# A minibinder at the surface of a ComF family protein

The target, a ComF family protein from Eubacteriales: MGILEKGLEALFPSNIYCVSCGSIIDHTRDYALCDACMEKFHWLGRKTCEKCGKLLQEDHRHSLCYDCMRHDHQFDKGYTCVQYSLYERGVLMDYKYKGRSYIGRKLGDILCDRMALTNETFDLIVPVPLHRKKLVRRGYNQAEIMARQLASRWGVPCGSNVLERTRETRPMKGLGAFERYENLRDSFAVSRKNQYQLRGKRLLLVDDIYTTGSTMDACCVPLRQAGSARICCLTFACGANVPPKEQ

The starting binder, 70 residues long: MISFEEFIELFKKEMKEVGEDFGLDTSFLDEMTEEQFKEDYEIFKDAYEDYKEDGWEIDEAIYDFFLDLA

Predicted starting complex, target first:
């Protein structure tokens, strides 16, 4: 943060307004969220999938969500903060499409506090790379801003150039689950720009949303091939634990 | 470019399809206001030029646009 930005924060503190609804608050509010918005978020309870971290229904009778019961994901363990719904979607819309990149630092603080409930430690924080055209249009990688906040609070490097996308985006519509997996499988590689040793390292992959884990799996393959020891994934929001539909 | 009304119809269709494919609860569609749909529409219109350059059909683009937000 530059001197001008620090001066502006002294005059117009970034925590004066709720990052979600815009109501006036003071600096004592966690994550710059007013009390109402804090209550509206669908924060995950304690009953979560032991593999991916999705919220499990009260009557769910397995330690894994339906997806993780059927798929052997490439990451070691996943963590997430909220279940995706209309309210969380609105915050992500502001963050990803309305130029409100400052929201990413507050989401990063949420991610930090989520991981403080665990015994996990990491050598390197790795944001999932954004499609090049979306990066140009958006002006930032939303996963990177959150990852940098984690890195800053933990004193751990942020490896923004560790992963790269190797292929152009192709449509997912109309593909079956296997075809969607195949479409993503070779879309990521360890970047030639990477300056970090990955062998034996504990990595944390960061993204904003977790649904089926296909993107996280695709990122894990090259990281695992480079010799990383443990790969966890961390997202702000997750999809619901939905029973599989019949074919 | 499709009209706002056409966008709402296609967006709901594609959002439900993404929900089925990726296990997302899309019941919030019933709670979305016209203003929220209009915000999505304006953002999508701006983003669609990139999809169009890549040869995507509009339904494929809406599907991806929603998946990026979900």

The target's site is rich in positive charge, including Lys96, Lys134, Arg137 and Lys173, and offers nonpolar surface at Leu86, Met93 and Tyr97. The binder is acidic and has four helices. All structures and binding outcomes here are predicted, not measured. Each design adds mutations to the best binder so far, the working design.

## The surfaces near target Pro171 and Tyr97

With lysines in place of Phe11 and Glu60, the first design is predicted to bind less avidly than the starting binder. Lys60 still lies against target Pro171 and Lys173, while Lys11 approaches target Arg89. Both put positive charge near positive charge, suggesting repulsion.

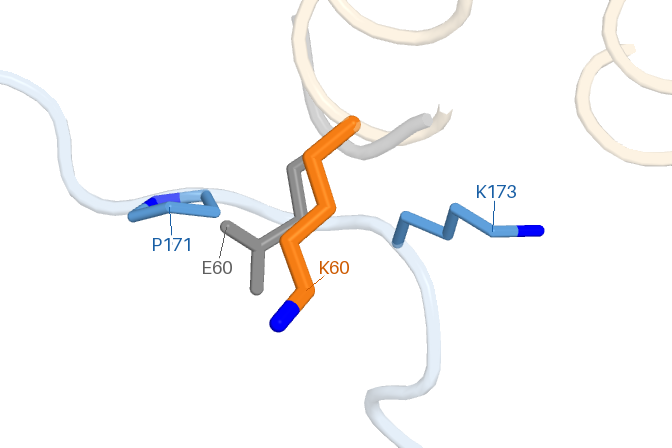
Lysine (orange) in place of Glu60 (gray), with target Pro171 and Lys173 (blue). In every panel, a dashed line is a polar contact in that particular model; the text follows the consensus of the predictions, so the two can differ.

With phenylalanine in place of Trp56 and methionine in place of Leu69, the predicted hold is essentially unchanged. Phe56 still meets target Pro171, and Met69 still covers target Met93 and Tyr97, so similar nonpolar groups apparently suffice. Neither mutation is kept.

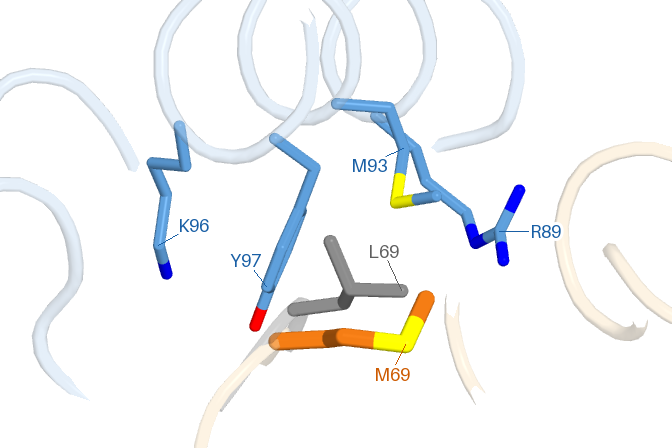
Methionine in place of Leu69, with target Met93, Lys96 and Tyr97.

## The target loop at Val242 and Pro243

The design with tyrosine in place of Phe22, asparagine in place of Gly23 and valine in place of Ala47 seems, in the model, to bind more strongly. Where glycine offered little, the loop residue Asn23 hydrogen-bonds to the target backbone at Val242 and Pro243. Valine adds packing against target Tyr97, while Tyr22 retains target Arg180 and Thr212 but leaves Thr211. Their contributions cannot be separated, and all three enter the working design.

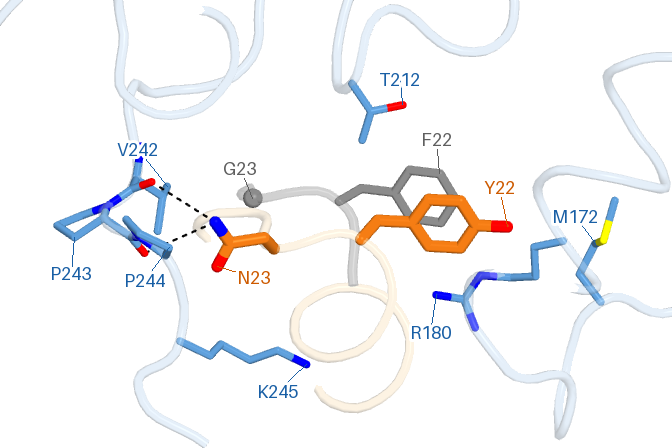
Tyrosine in place of Phe22 and asparagine in place of Gly23, with target Arg180, Thr212, Val242 and Pro243.

## Around target Met172 and Arg89

Judged against the working design, a binder with leucine in place of Met32 and aspartate in place of Tyr63 has a looser predicted hold. Position 32 remains peripheral. In helix 4, the ring that lay on target Met172 and Lys173 gives way to a small acid touching Pro171, a plausible cost.

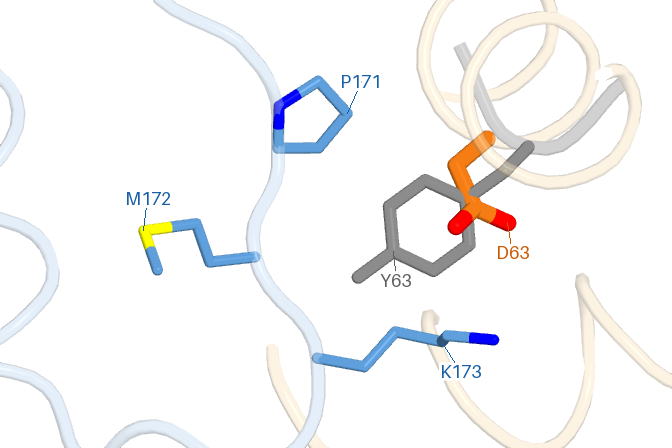
Aspartate in place of Tyr63, with target Pro171, Met172 and Lys173.

If the binder acquires tryptophan in place of Asp40 and phenylalanine in place of Trp56, the complex is expected to be about as stable as before. Trp40 trades a salt bridge with target Arg89 for packing against Arg89 and Met93, perhaps an even exchange. Phe56 preserves the old ring's contacts. Neither is retained.

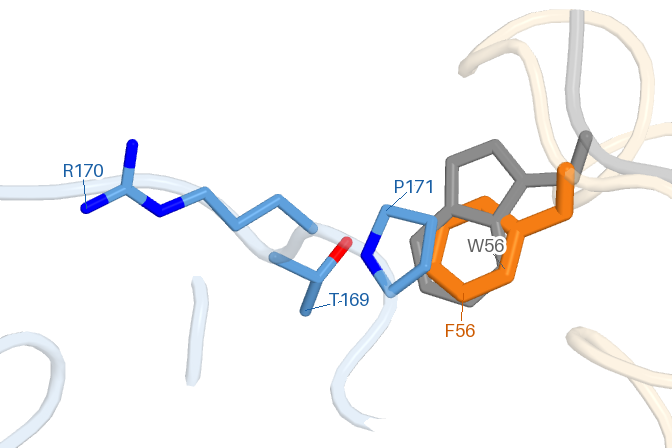
Phenylalanine in place of Trp56, with target Thr169, Arg170 and Pro171.

Introduce aspartate in place of Glu20 and glutamate in place of Asp40, and the result is no clear shift in computed binding. Both conserve charge, with Asp20 pairing with target Lys245 and Glu40 maintaining the bridge to target Arg89. The working design stands.

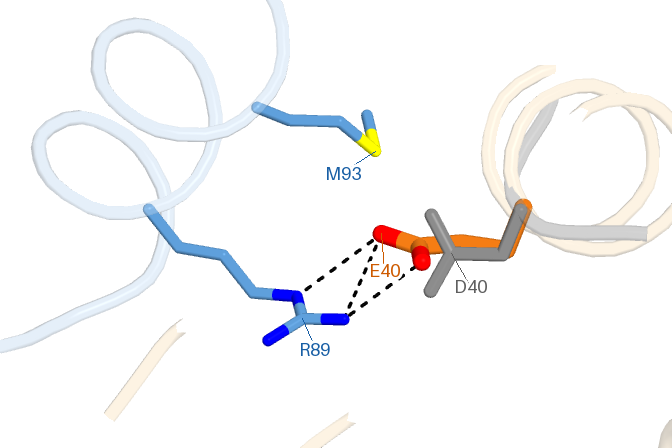
Glutamate in place of Asp40, with target Arg89 and Met93.

## The charges facing binder helices 3 and 4

The design with glutamine in place of Asp50 and tryptophan in place of Asp68 is expected to bind less avidly. Position 50 loses its salt bridge to target Arg137. Position 68 loses bridges to target Lys96, Lys134 and Arg138, plus a hydrogen bond to Tyr97. Neutral side chains appear poorly suited to this basic cluster.

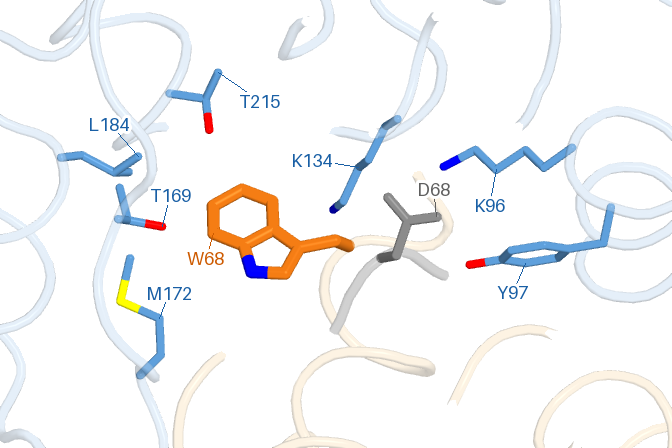
Tryptophan in place of Asp68, with target Lys96, Tyr97 and Lys134.

With glutamine in place of Met15 and arginine in place of Glu39, the predicted hold tightens. Glu39 paired with target Lys98 but sat near the acidic Asp94; arginine reverses this, pairing with Asp94 while lying near Lys98. That exchange may be favorable, although position 15, which has no lasting target contact, could act indirectly. Both mutations join the working design.

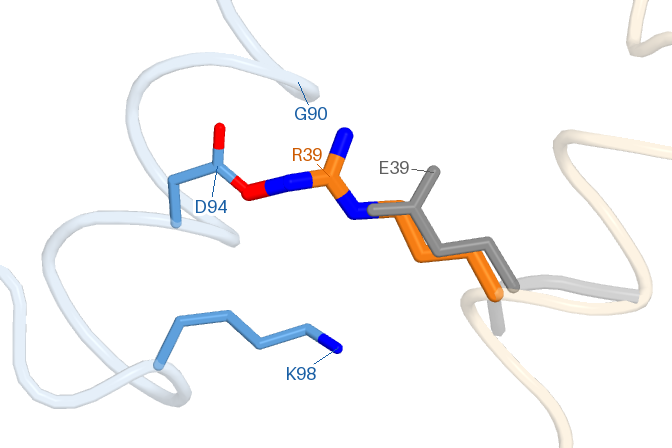
Arginine in place of Glu39, with target Asp94 and Lys98.

The design with aspartate in place of Asn23 and leucine in place of Asp40 seems, as modelled, to bind far less strongly. Aspartate lacks the amide that donated a hydrogen bond to target Pro243, and leucine cannot pair with target Arg89. Since the Trp40 design tolerated losing that bridge, suspicion falls on position 23, though leucine also lacks tryptophan's packing against Arg89.

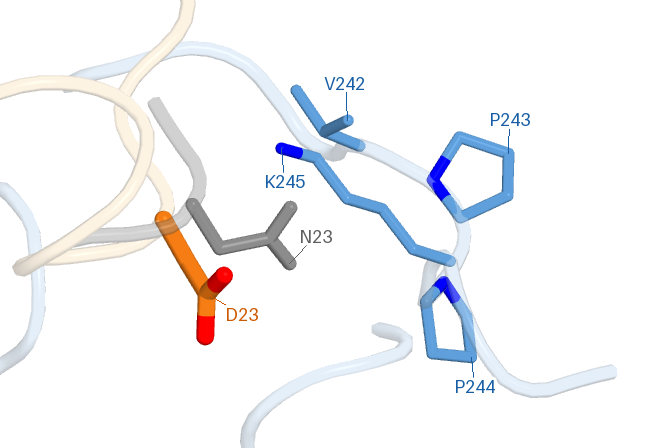
Aspartate in place of Asn23, with target Val242 through Lys245.

Compared with the working design, a binder with glutamine in place of Leu29, leucine in place of Arg39 and lysine in place of Asp54 has a much looser predicted hold. The mutations respectively remove packing against target Arg89 and salt bridges to target Asp94 and Lys133. These losses probably accumulate.

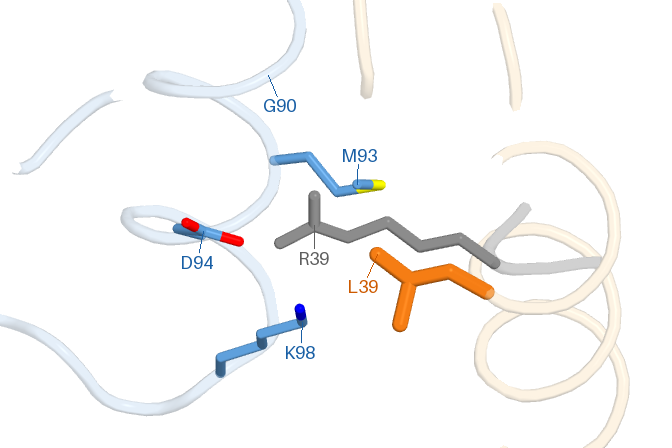
Leucine in place of Arg39, with target Met93, Asp94 and Lys98.

## Target Lys173 and the helix from Leu86 to Tyr97

Assuming the binder acquires proline in place of Glu14 and isoleucine in place of Gln36, the complex is expected to be less stable. Ile36 keeps contact with target Leu86. Proline gives up the salt bridge to target Lys173 and, lacking a backbone amide hydrogen, may disturb helix 1.

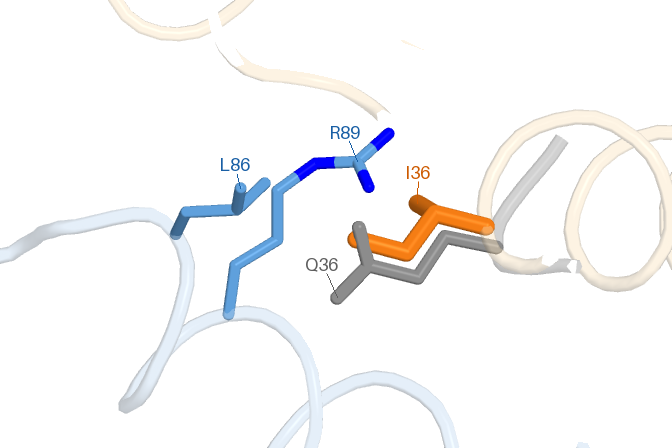
Isoleucine in place of Gln36, with target Leu86 and Arg89.

Introduce glutamate in place of Arg39 and proline in place of Asp40, and predicted binding declines steeply. Glu39 regains its bridge to target Lys98 but again faces the like charge of Asp94. Proline removes the bridge to target Arg89 and may also distort helix 3.

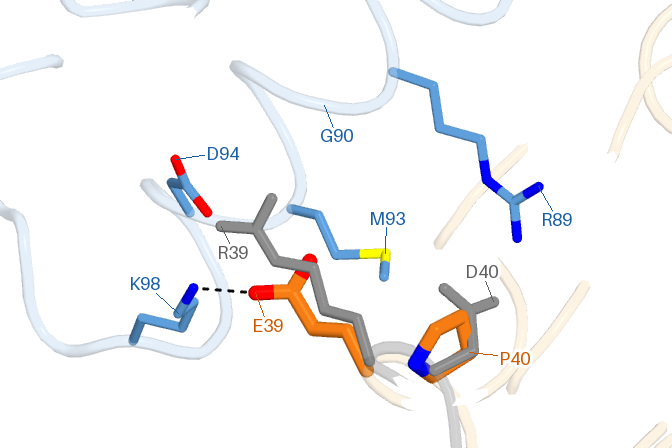
Glutamate in place of Arg39 and proline in place of Asp40, with target Arg89, Asp94 and Lys98.

The design with asparagine in place of Glu20, lysine in place of Trp56 and tyrosine in place of Phe65 is predicted to bind less avidly. Tyr65 still meets target Tyr97, but Asn20 loses a hydrogen bond to target Lys245. Lys56 abandons target Thr169 through Pro171, a surface that phenylalanine could cover, suggesting a preference for rings.

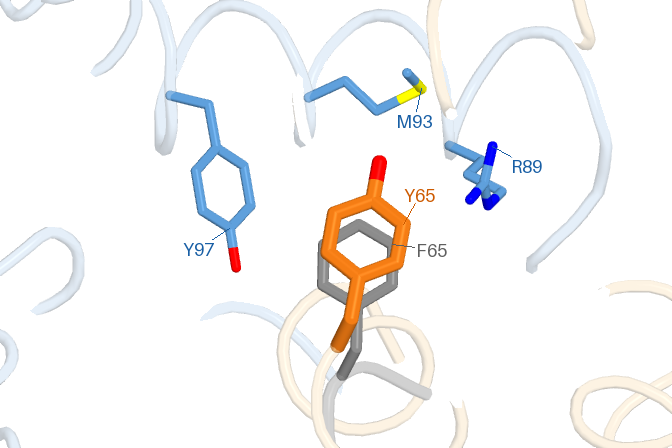
Tyrosine in place of Phe65, with target Arg89, Met93 and Tyr97.

## Binder helix 1 and its adjoining loop

With tyrosine in place of Glu14 and phenylalanine in place of Asn23, the modelled hold loosens. Tyr14 touches target Lys173 without pairing charges, and Phe23 cannot hydrogen-bond to target Pro243. Aromatic bulk appears not to replace these polar contacts.

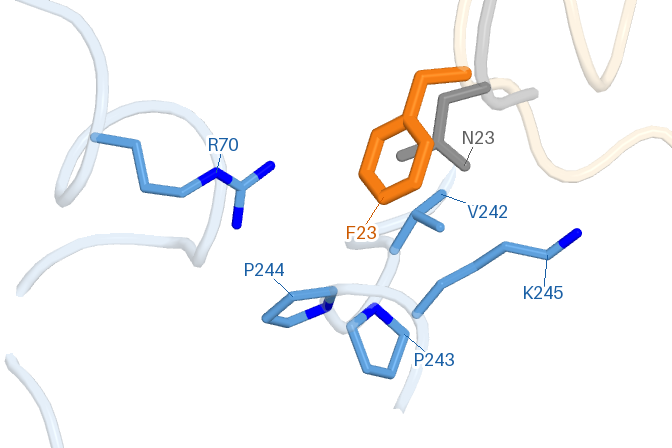
Phenylalanine in place of Asn23, with target Val242, Pro243 and Lys245.

The design with isoleucine in place of Phe11, tyrosine in place of Glu14 and glutamine in place of Glu20 seems, by prediction, to bind far less strongly. Tyr14 hydrogen-bonds to target Lys173, but that lysine's salt bridges to binder positions 14 and 17 vanish, as does the bond from position 20 to target Lys245. Phe11 only grazed the target, so contacts say little about its role.

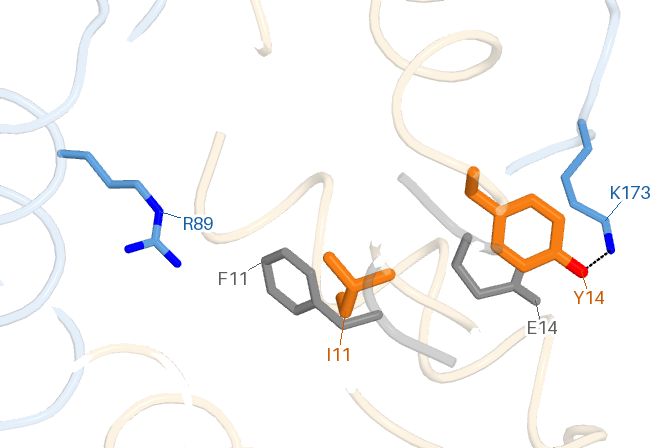
Tyrosine in place of Glu14 and isoleucine in place of Phe11, with target Arg89 and Lys173.

## Around target Arg137 and Met172

Judged against the working design, a binder with lysine in place of Glu20, methionine in place of Leu24 and phenylalanine in place of Val47 has a looser computed hold. Met24 still touches target Thr211, and Phe47 still touches target Tyr97 and Arg137. Lys20 loses the hydrogen bond to target Lys245, one possible cause.

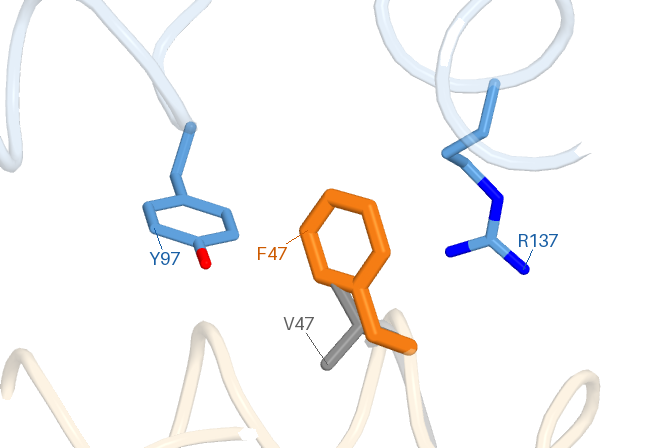
Phenylalanine in place of Val47, with target Tyr97 and Arg137.

If the binder acquires proline in place of Asp46 and methionine in place of Tyr63, the complex is expected to be less stable. Proline forfeits a salt bridge and hydrogen bond to target Arg137 and may strain helix 3. Met63, like Asp63 earlier, loses contact with target Met172.

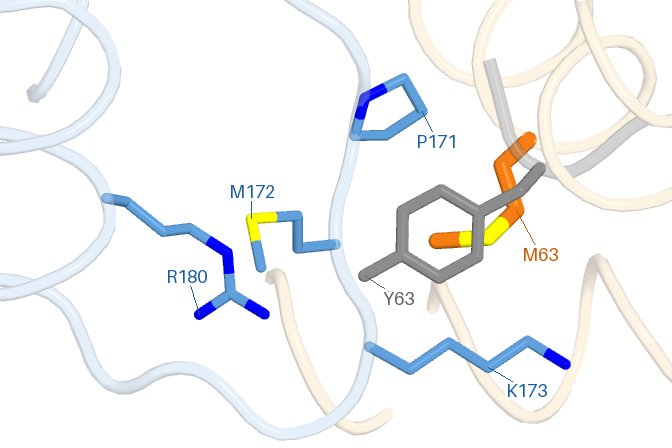
Methionine in place of Tyr63, with target Pro171, Met172 and Lys173.

## The interface as a whole

The best design carries Gln15, Tyr22, Asn23, Arg39 and Val47, and is predicted to bind far better than the starting binder, with a confidently modelled interface.

Its sequence: MISFEEFIELFKKEQKEVGEDYNLDTSFLDEMTEEQFKRDYEIFKDVYEDYKEDGWEIDEAIYDFFLDLA

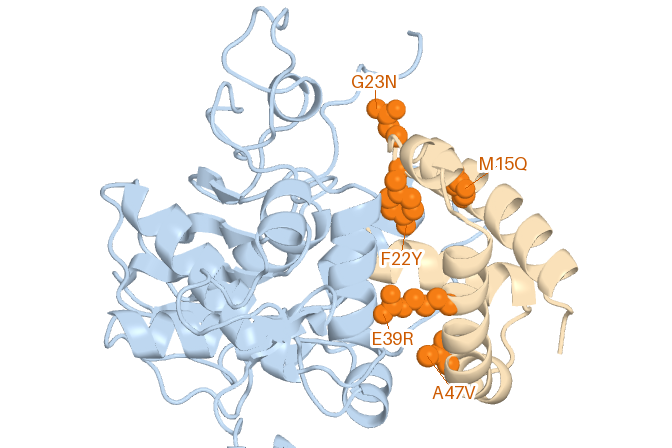
The final complex, with the target pale blue, the binder pale orange and mutated side chains as orange spheres.

The predictions favor binder acids facing the target's bases: Glu14 and Glu17 at Lys173, Asp46 and Asp50 at Arg137, Asp54 at Lys133, and Asp68 among Lys96, Lys134 and Arg138. The local exception is binder Arg39, opposite target Asp94. They also favor an amide at binder position 23 to engage the target backbone, aromatic rings at 56 and 63, and nonpolar packing from 47 and 69 against target Tyr97. Position 40 accepts either acid or tryptophan.

Because the mutations come in groups, each preference is an inference. Together, the predictions argue against prolines within helices, lysines facing basic patches, and removing the loop's hydrogen-bond donor or the rings beside target Pro171 and Met172.